# Reading a nanobody interface with a thioredoxin family protein

Our target is a thioredoxin family protein from Chloroflexota, or possibly one domain of it: MEIQLLYFEDCPSWQNALSNLRTVLKEIDLNIEINLREVKSDKEAQETKFLGSPSFQLNGQDFWHEERQSYWMNCRVYITPEGLKGWPTIEILRQKLVELITDKENIK

Our starting binder is a nanobody: QLQLVESGGGLVQAGGSLRLSCTASGSVRARGWFRQGPGKEREFVASILWGSGDTYYADSVKGRFTISRDNAKNTLYLQMNSLKSEDTAVYYCAALADDDFDSSVWGKGTRVTVSS

The two are predicted to dock like this:
Amino acid sequence: MEIQLLYFEDCPSWQNALSNLRTVLKEIDLNIEINLREVKSDKEAQETKFLGSPSFQLNGQDFWHEERQSYWMNCRVYITPEGLKGWPTIEILRQKLVELITDKENIK
Amino acid sequence: QLQLVESGGGLVQAGGSLRLSCTASGSVRARGWFRQGPGKEREFVASILWGSGDTYYADSVKGRFTISRDNAKNTLYLQMNSLKSEDTAVYYCAALADDDFDSSVWGKGTRVTVSS
């Protein structure tokens, strides 16, 4: 199980996103490797289905997948109960990670 | 300091329409509408991304509400059609400023009441 954090250097929110992800992984005592991947071109954004910086993928699939007609390097906006943010809150990340881990542990 | 001013709220009969406006005093990178109904938590309604123009809607308003923008006036709009009593709420404009990556800036809200 591998989490990729995809980012575009000009969107600084990825640093906050990384910090929040590390906090959640420690809180739930989950030993998952985080791989940082800089998206350097619109072609790479298309190949990875990049939804903007920062994005989190589990085994190549975005935590909050959306199908789009096109993908490019841009900054992502997260909708949270606290409003619009450039990164997901700890609570949203925790809820999603627990959901994803529970689904993997439950053989359906 | 970024300020947001909402307008366009009021009393309307079910099935009617209203158009909300939100004017920002400075540059923003994302804008959206949230609402808080009586005795309820604040909830997302719609948003629009600054660069791409991509729009997002809560399931409860899809097909009835349309978010749009006028960049020259730095103004966000919410066209609300086929209004229901459940749409009764204070509607808040929210924005991320270009130079603020921490938290949304909020307007003071505009009240919408839908009567049956």

The site consists mostly of target loops between E66 and W87, where hydrophobic V77, I79 and L84 lie among charged residues such as E66, R68 and K85. The nanobody meets them with its three binding loops, CDR1 to CDR3, and part of its framework. Numbering is sequential along each chain and follows no antibody scheme.

The structures and binding outcomes are all computational estimates, and none has been measured. Every change is in the nanobody, and each mutant is built from the best design so far and compared with it.

## 1. F101P

We begin in CDR3 with F101P, and predicted binding is essentially unchanged. The phenylalanine rests against target P12. Proline gives that up but makes a backbone hydrogen bond with target G86, so one contact may offset the other. We keep phenylalanine.

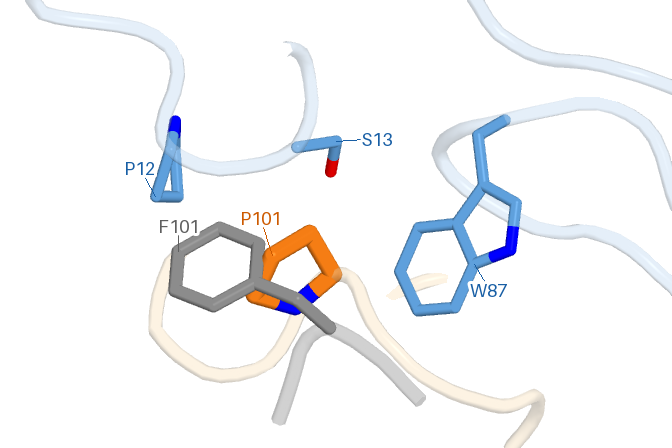
F101P, with the old side chain in gray, the new one in orange and target P12, S13 and W87 in blue. These views use one predicted model apiece and draw its polar contacts as dashes; a bond that most other predictions lack is treated as absent in the text.

## 2. F101I

F101I also leaves computed binding about level. Isoleucine loses the contact with target P12 and only grazes target W87. Together with the proline result, this suggests that touching P12 contributes little. The starting design stays.

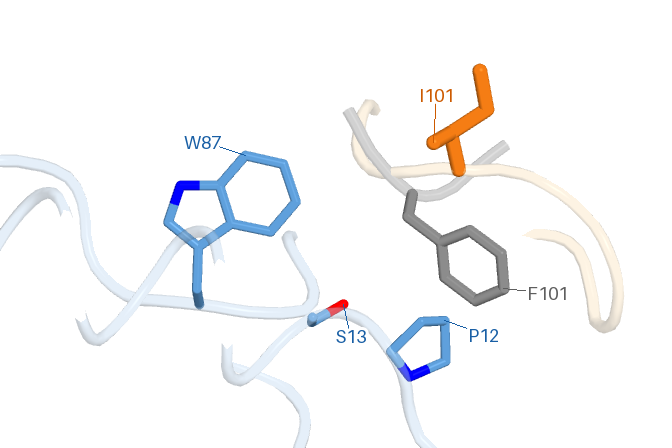
F101I beside target P12, S13 and W87.

## 3. S103Y

S103Y, two residues along, is predicted to weaken binding sharply. The serine hydrogen-bonds to target K85, whereas the tyrosine mutant cannot be placed reliably on the target. Tyrosine has a hydroxyl too, but its ring may be too bulky here. We keep serine.

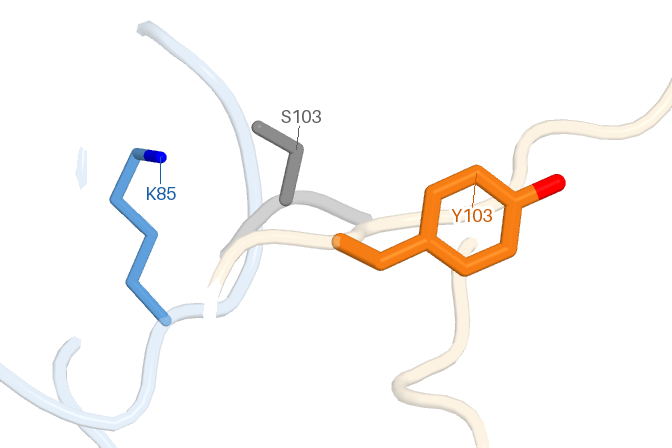
S103Y laid onto the earlier design's pose, with target K85.

## 4. D102M

D102M brings a large predicted loss and is dropped. The aspartate lies against target W87; with methionine, no dependable bound arrangement emerges. This part of CDR3 may need a short, polar side chain, even next to an aromatic ring.

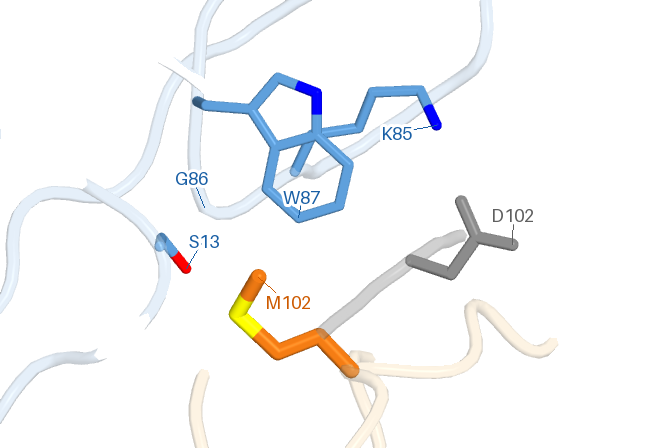
D102M overlaid on the earlier pose, near target S13, K85, G86 and W87.

## 5. L96R and S104L

Next we pair L96R with S104L, both in CDR3, and computed binding goes far down. L96 nestles against target V77, L84 and K85, while S104 hydrogen-bonds to the backbone of target L84. The mutant's placement is uncertain. A charge in a hydrophobic patch could be costly, as could a missing hydroxyl, but this pair cannot separate the two. Neither is kept.

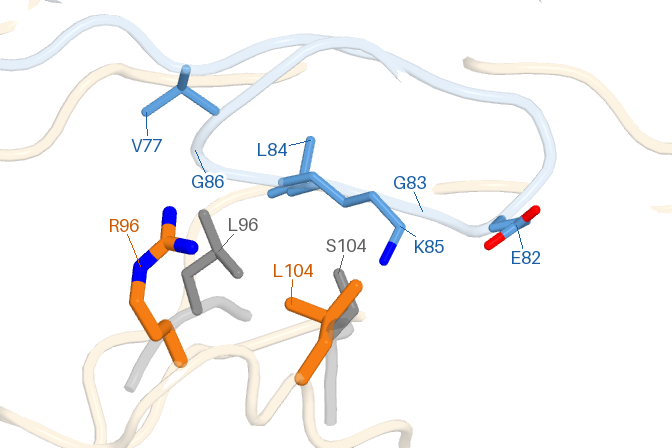
L96R and S104L on the earlier pose, with target V77 and E82 through G86.

## 6. L96G

With L96G alone, predicted binding is greatly reduced, and the model settles on no clear complex. Glycine removes the side chain that covers target V77, L84 and K85, probably leaving a gap in the interface. Leucine stays.

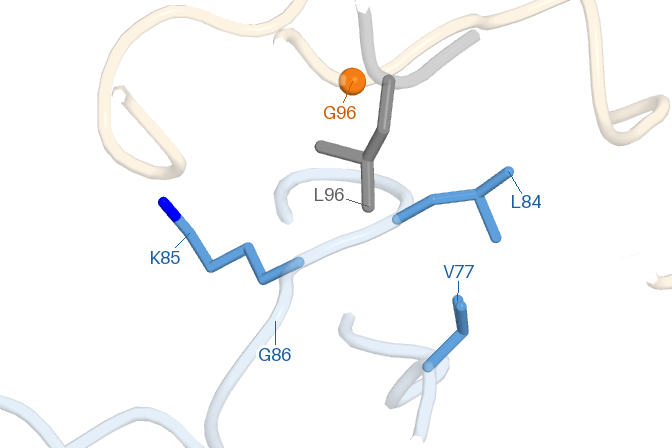
L96G superimposed on the earlier pose, facing target V77, L84, K85 and G86.

## 7. S104F

S104F is predicted to diminish binding severely. Phenylalanine has no hydroxyl to offer the backbone of target L84, and it needs much more room than serine. Either could matter, but the modelled complex is too uncertain to tell us. We retain serine.

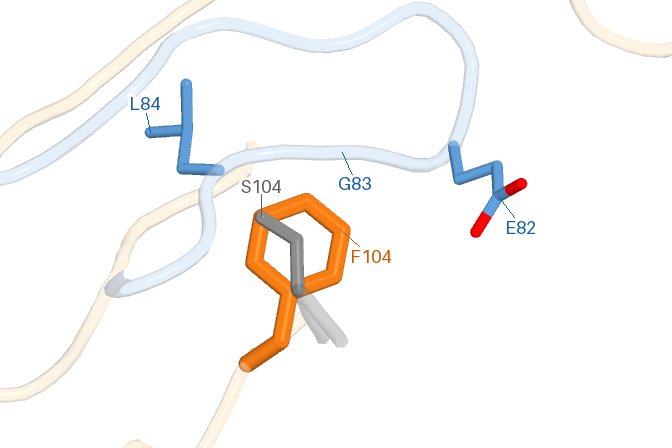
S104F beside target E82, G83 and L84.

## 8. A94Y and S104Q

Combining A94Y with S104Q gives another large predicted loss. A94, at the base of CDR3, just brushes target L84, whose backbone S104 bonds to. Both replacements are larger, so crowding is plausible, although we have no trustworthy structure and cannot blame either alone. We discard both.

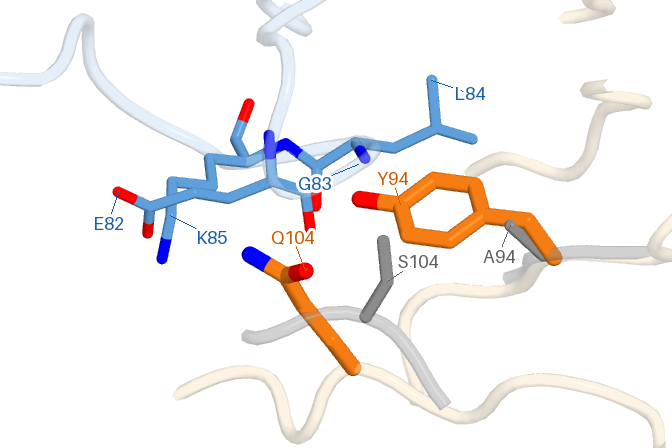
A94Y and S104Q laid onto the earlier pose, with target E82 through K85.

## 9. R29Y

Turning to CDR1, R29Y is predicted to boost binding. Arginine hardly reaches target C75. Tyrosine hydrogen-bonds to that residue's backbone and lies against both C75 and V77, so its ring and hydroxyl appear to suit a surface of nonpolar side chains and exposed backbone. Nanobody F101 also gains packing and a backbone hydrogen bond with target G86. This becomes the best design so far.

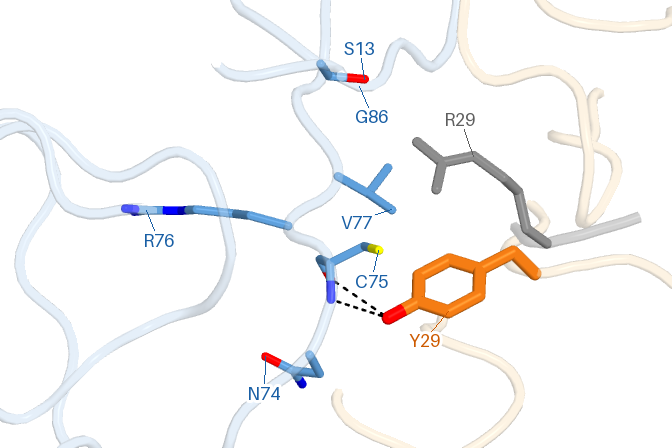
R29Y among target S13, N74, C75, R76, V77 and G86.

## 10. Y29Q

With Y29Q, computed binding goes down. Glutamine still touches target C75, but the hydrogen bond and the V77 contact disappear, as does the packing of nanobody F101 against target G86. A flexible polar side chain seems a poor substitute for the ring, and we keep tyrosine.

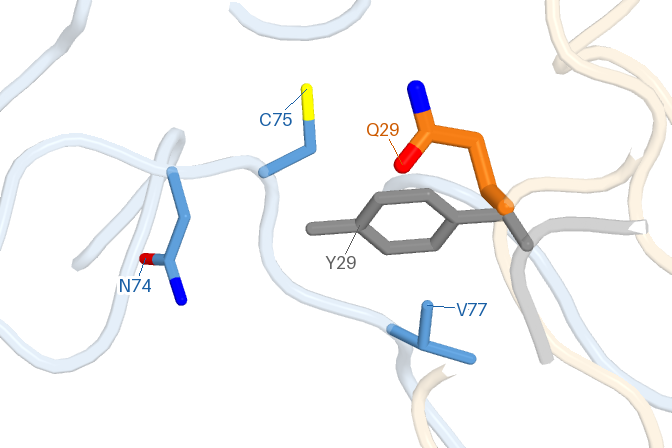
Y29Q next to target N74, C75 and V77.

## 11. L96S

Back in CDR3, L96S is predicted to weaken binding greatly. The leucine's contacts with target V77, L84 and K85 give way to an uncertain complex. Like glycine, serine is probably too small to cover this patch, and it is polar as well. We leave it behind.

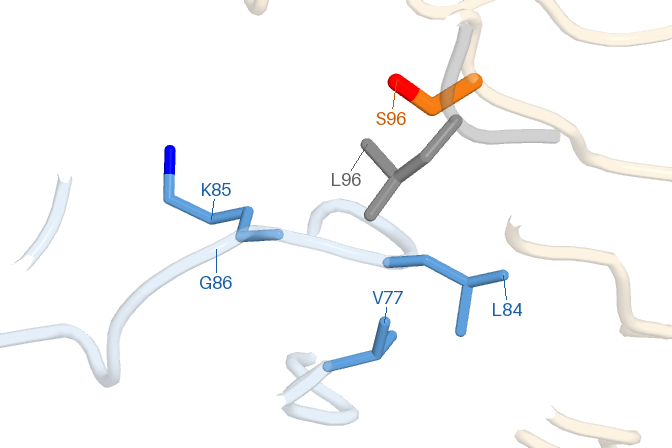
L96S overlaid on the earlier pose, with target V77, L84, K85 and G86.

## 12. D102N

After D102N, predicted binding is about the same. Asparagine preserves both the packing against target W87 and the hydrogen bond from this position's backbone to target K85, though nanobody Y56 loses its bond to target R68. The negative charge therefore looks dispensable. With no advantage to the swap, aspartate stays.

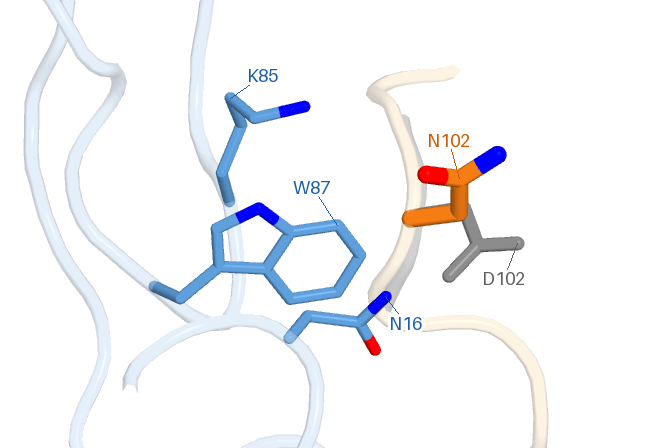
D102N near target N16, K85 and W87.

## 13. D102L

D102L sends computed binding steeply down. We can no longer follow the contacts with target K85 and W87, because the mutant has no reliable placement. Leucine branches much as aspartate and asparagine do, so this result and the methionine one point toward a need for polarity. We keep aspartate.

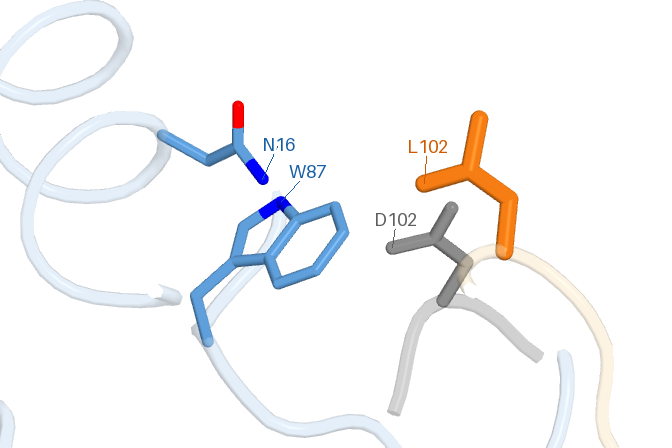
D102L on the earlier pose, beside target N16 and W87.

## 14. D54I

In CDR2, D54I produces a large predicted gain. The aspartate only skims target R68, despite their opposite charges. Isoleucine sits against that arginine, and nanobody Y56 picks up packing against target I79, a contact also seen at the start. Arginine has a hydrocarbon stem and a flat face, which may explain why a nonpolar partner suits it. We carry I54 forward with Y29.

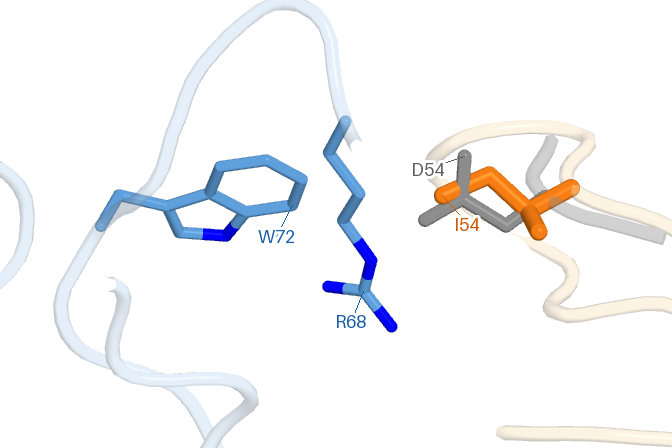
D54I with target R68 and W72.

## 15. R31M and A97D

R31M in CDR1 and A97D in CDR3 are together predicted to strengthen binding. The contacts do not explain why: position 31 makes only glancing contact with target L84 before and after, and position 97 has no consistent target partner. Loop shape or overall charge could be involved. Both changes join the best design so far, with neither credited alone.

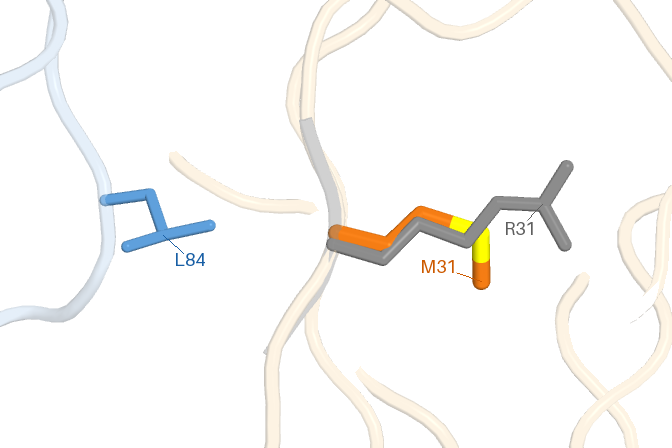
R31M beside target L84.

## 16. S47Y and F101Y

With S47Y, at the edge of CDR2, and F101Y, predicted binding is reduced. S47 scarcely meets target I79 and L84, whereas Y47 presses against both and against target V77, whose backbone it hydrogen-bonds to. Y101 keeps the contacts with target C75 and G86 and adds P12.

Elsewhere, however, nanobody A30, I54 and Y56 lose their packing against target V77, R68 and I79, respectively. The new contacts may come at the expense of more useful ones. We take neither change.

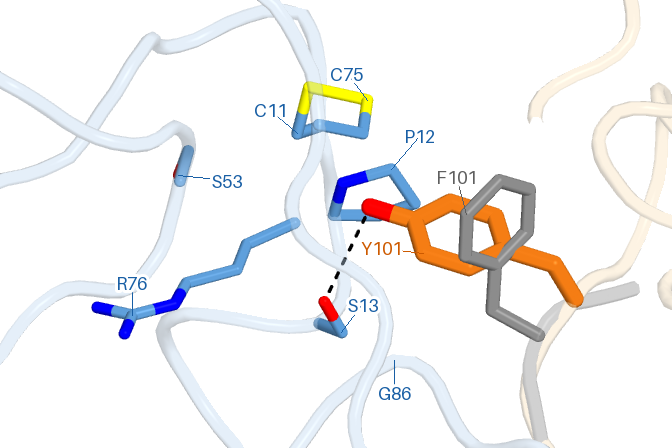
F101Y with nearby target residues including P12, C75 and G86.

## 17. G32Y

G32Y, at the end of CDR1, is predicted to diminish binding drastically. Glycine lies just within reach of target L84, and the tyrosine mutant yields no convincing complex. There is probably no room for a ring here, so glycine stays.

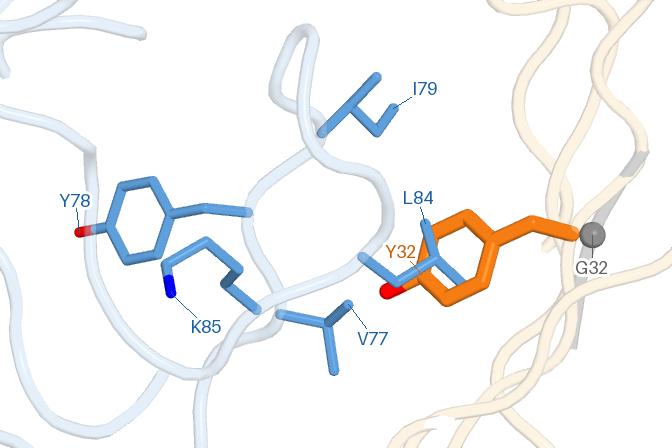
G32Y laid onto the earlier pose, among target V77, Y78, I79, L84 and K85.

## 18. Y56I and F101M

Pairing Y56I in CDR2 with F101M leads to a large predicted loss. Y56 hydrogen-bonds to target E66 and R68 and rests against E66 and I79; isoleucine retains only the I79 contact. M101 preserves the phenylalanine's contacts with target C75 and G86. That makes Y56I the likelier cause, although it is not tested alone. Both are set aside.

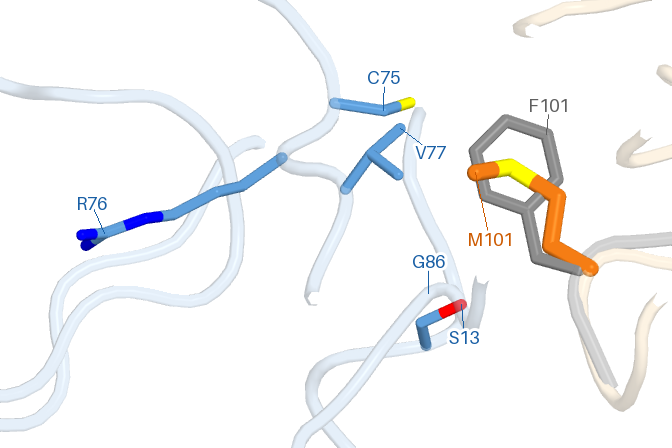
F101M near target S13, C75, R76, V77 and G86.

## 19. L96Q

With L96Q, computed binding goes down. Glutamine holds on to target L84 but loses V77 and K85. Nanobody F101 also loses its packing and hydrogen bond with target G86, while nanobody S104 gains a bond to the backbone of target E82. Glutamine may fill the space better than glycine or serine, which would explain the milder loss, but leucine stays.

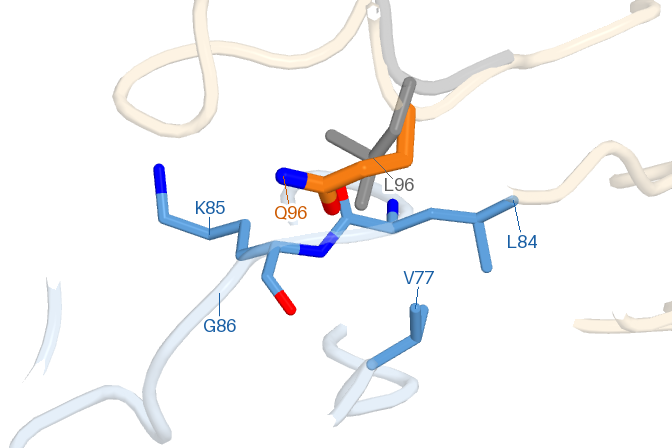
L96Q facing target V77, L84, K85 and G86.

## What this target wants from a binder

The best design overall carries R29Y, R31M, D54I and A97D. Its predicted binding is greatly improved over the start, and its interface is modelled with confidence.

Here is its sequence: QLQLVESGGGLVQAGGSLRLSCTASGSVYAMGWFRQGPGKEREFVASILWGSGITYYADSVKGRFTISRDNAKNTLYLQMNSLKSEDTAVYYCAALDDDDFDSSVWGKGTRVTVSS

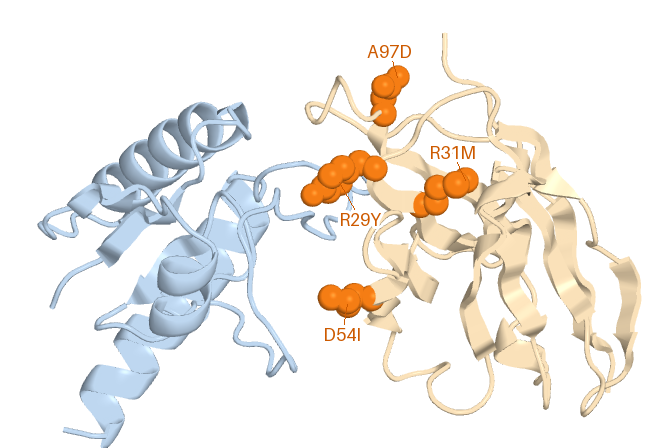
The whole final complex, with the target pale blue, the nanobody pale orange and the side chains that differ from the start as orange spheres.

The predictions favor hydrophobic cover for target V77, I79 and L84. Leucine at nanobody position 96 is the clearest case, supported by A30, F34, F44 and L49, which these mutants leave untested. Around that core, they favor tyrosine at 29 to reach target C75 and V77, isoleucine at 54 against target R68, and probably tyrosine at 56 to hydrogen-bond with target E66 and R68. Nanobody M31 and D97 are favored as a pair, for reasons that remain unclear.

Where CDR3 runs along target L84 to W87, the predictions prefer compact polar residues: aspartate or asparagine at 102, and serine at 103 and 104. Position 101 is more forgiving, at least in the starting design.

They argue against shrinking nanobody L96 or making it polar, against nonpolar residues at 102, and against bulky rings at 32, 103 or 104. They also suggest judging each change across the whole interface, because a mutant can gain contacts in one place and still lose predicted binding overall.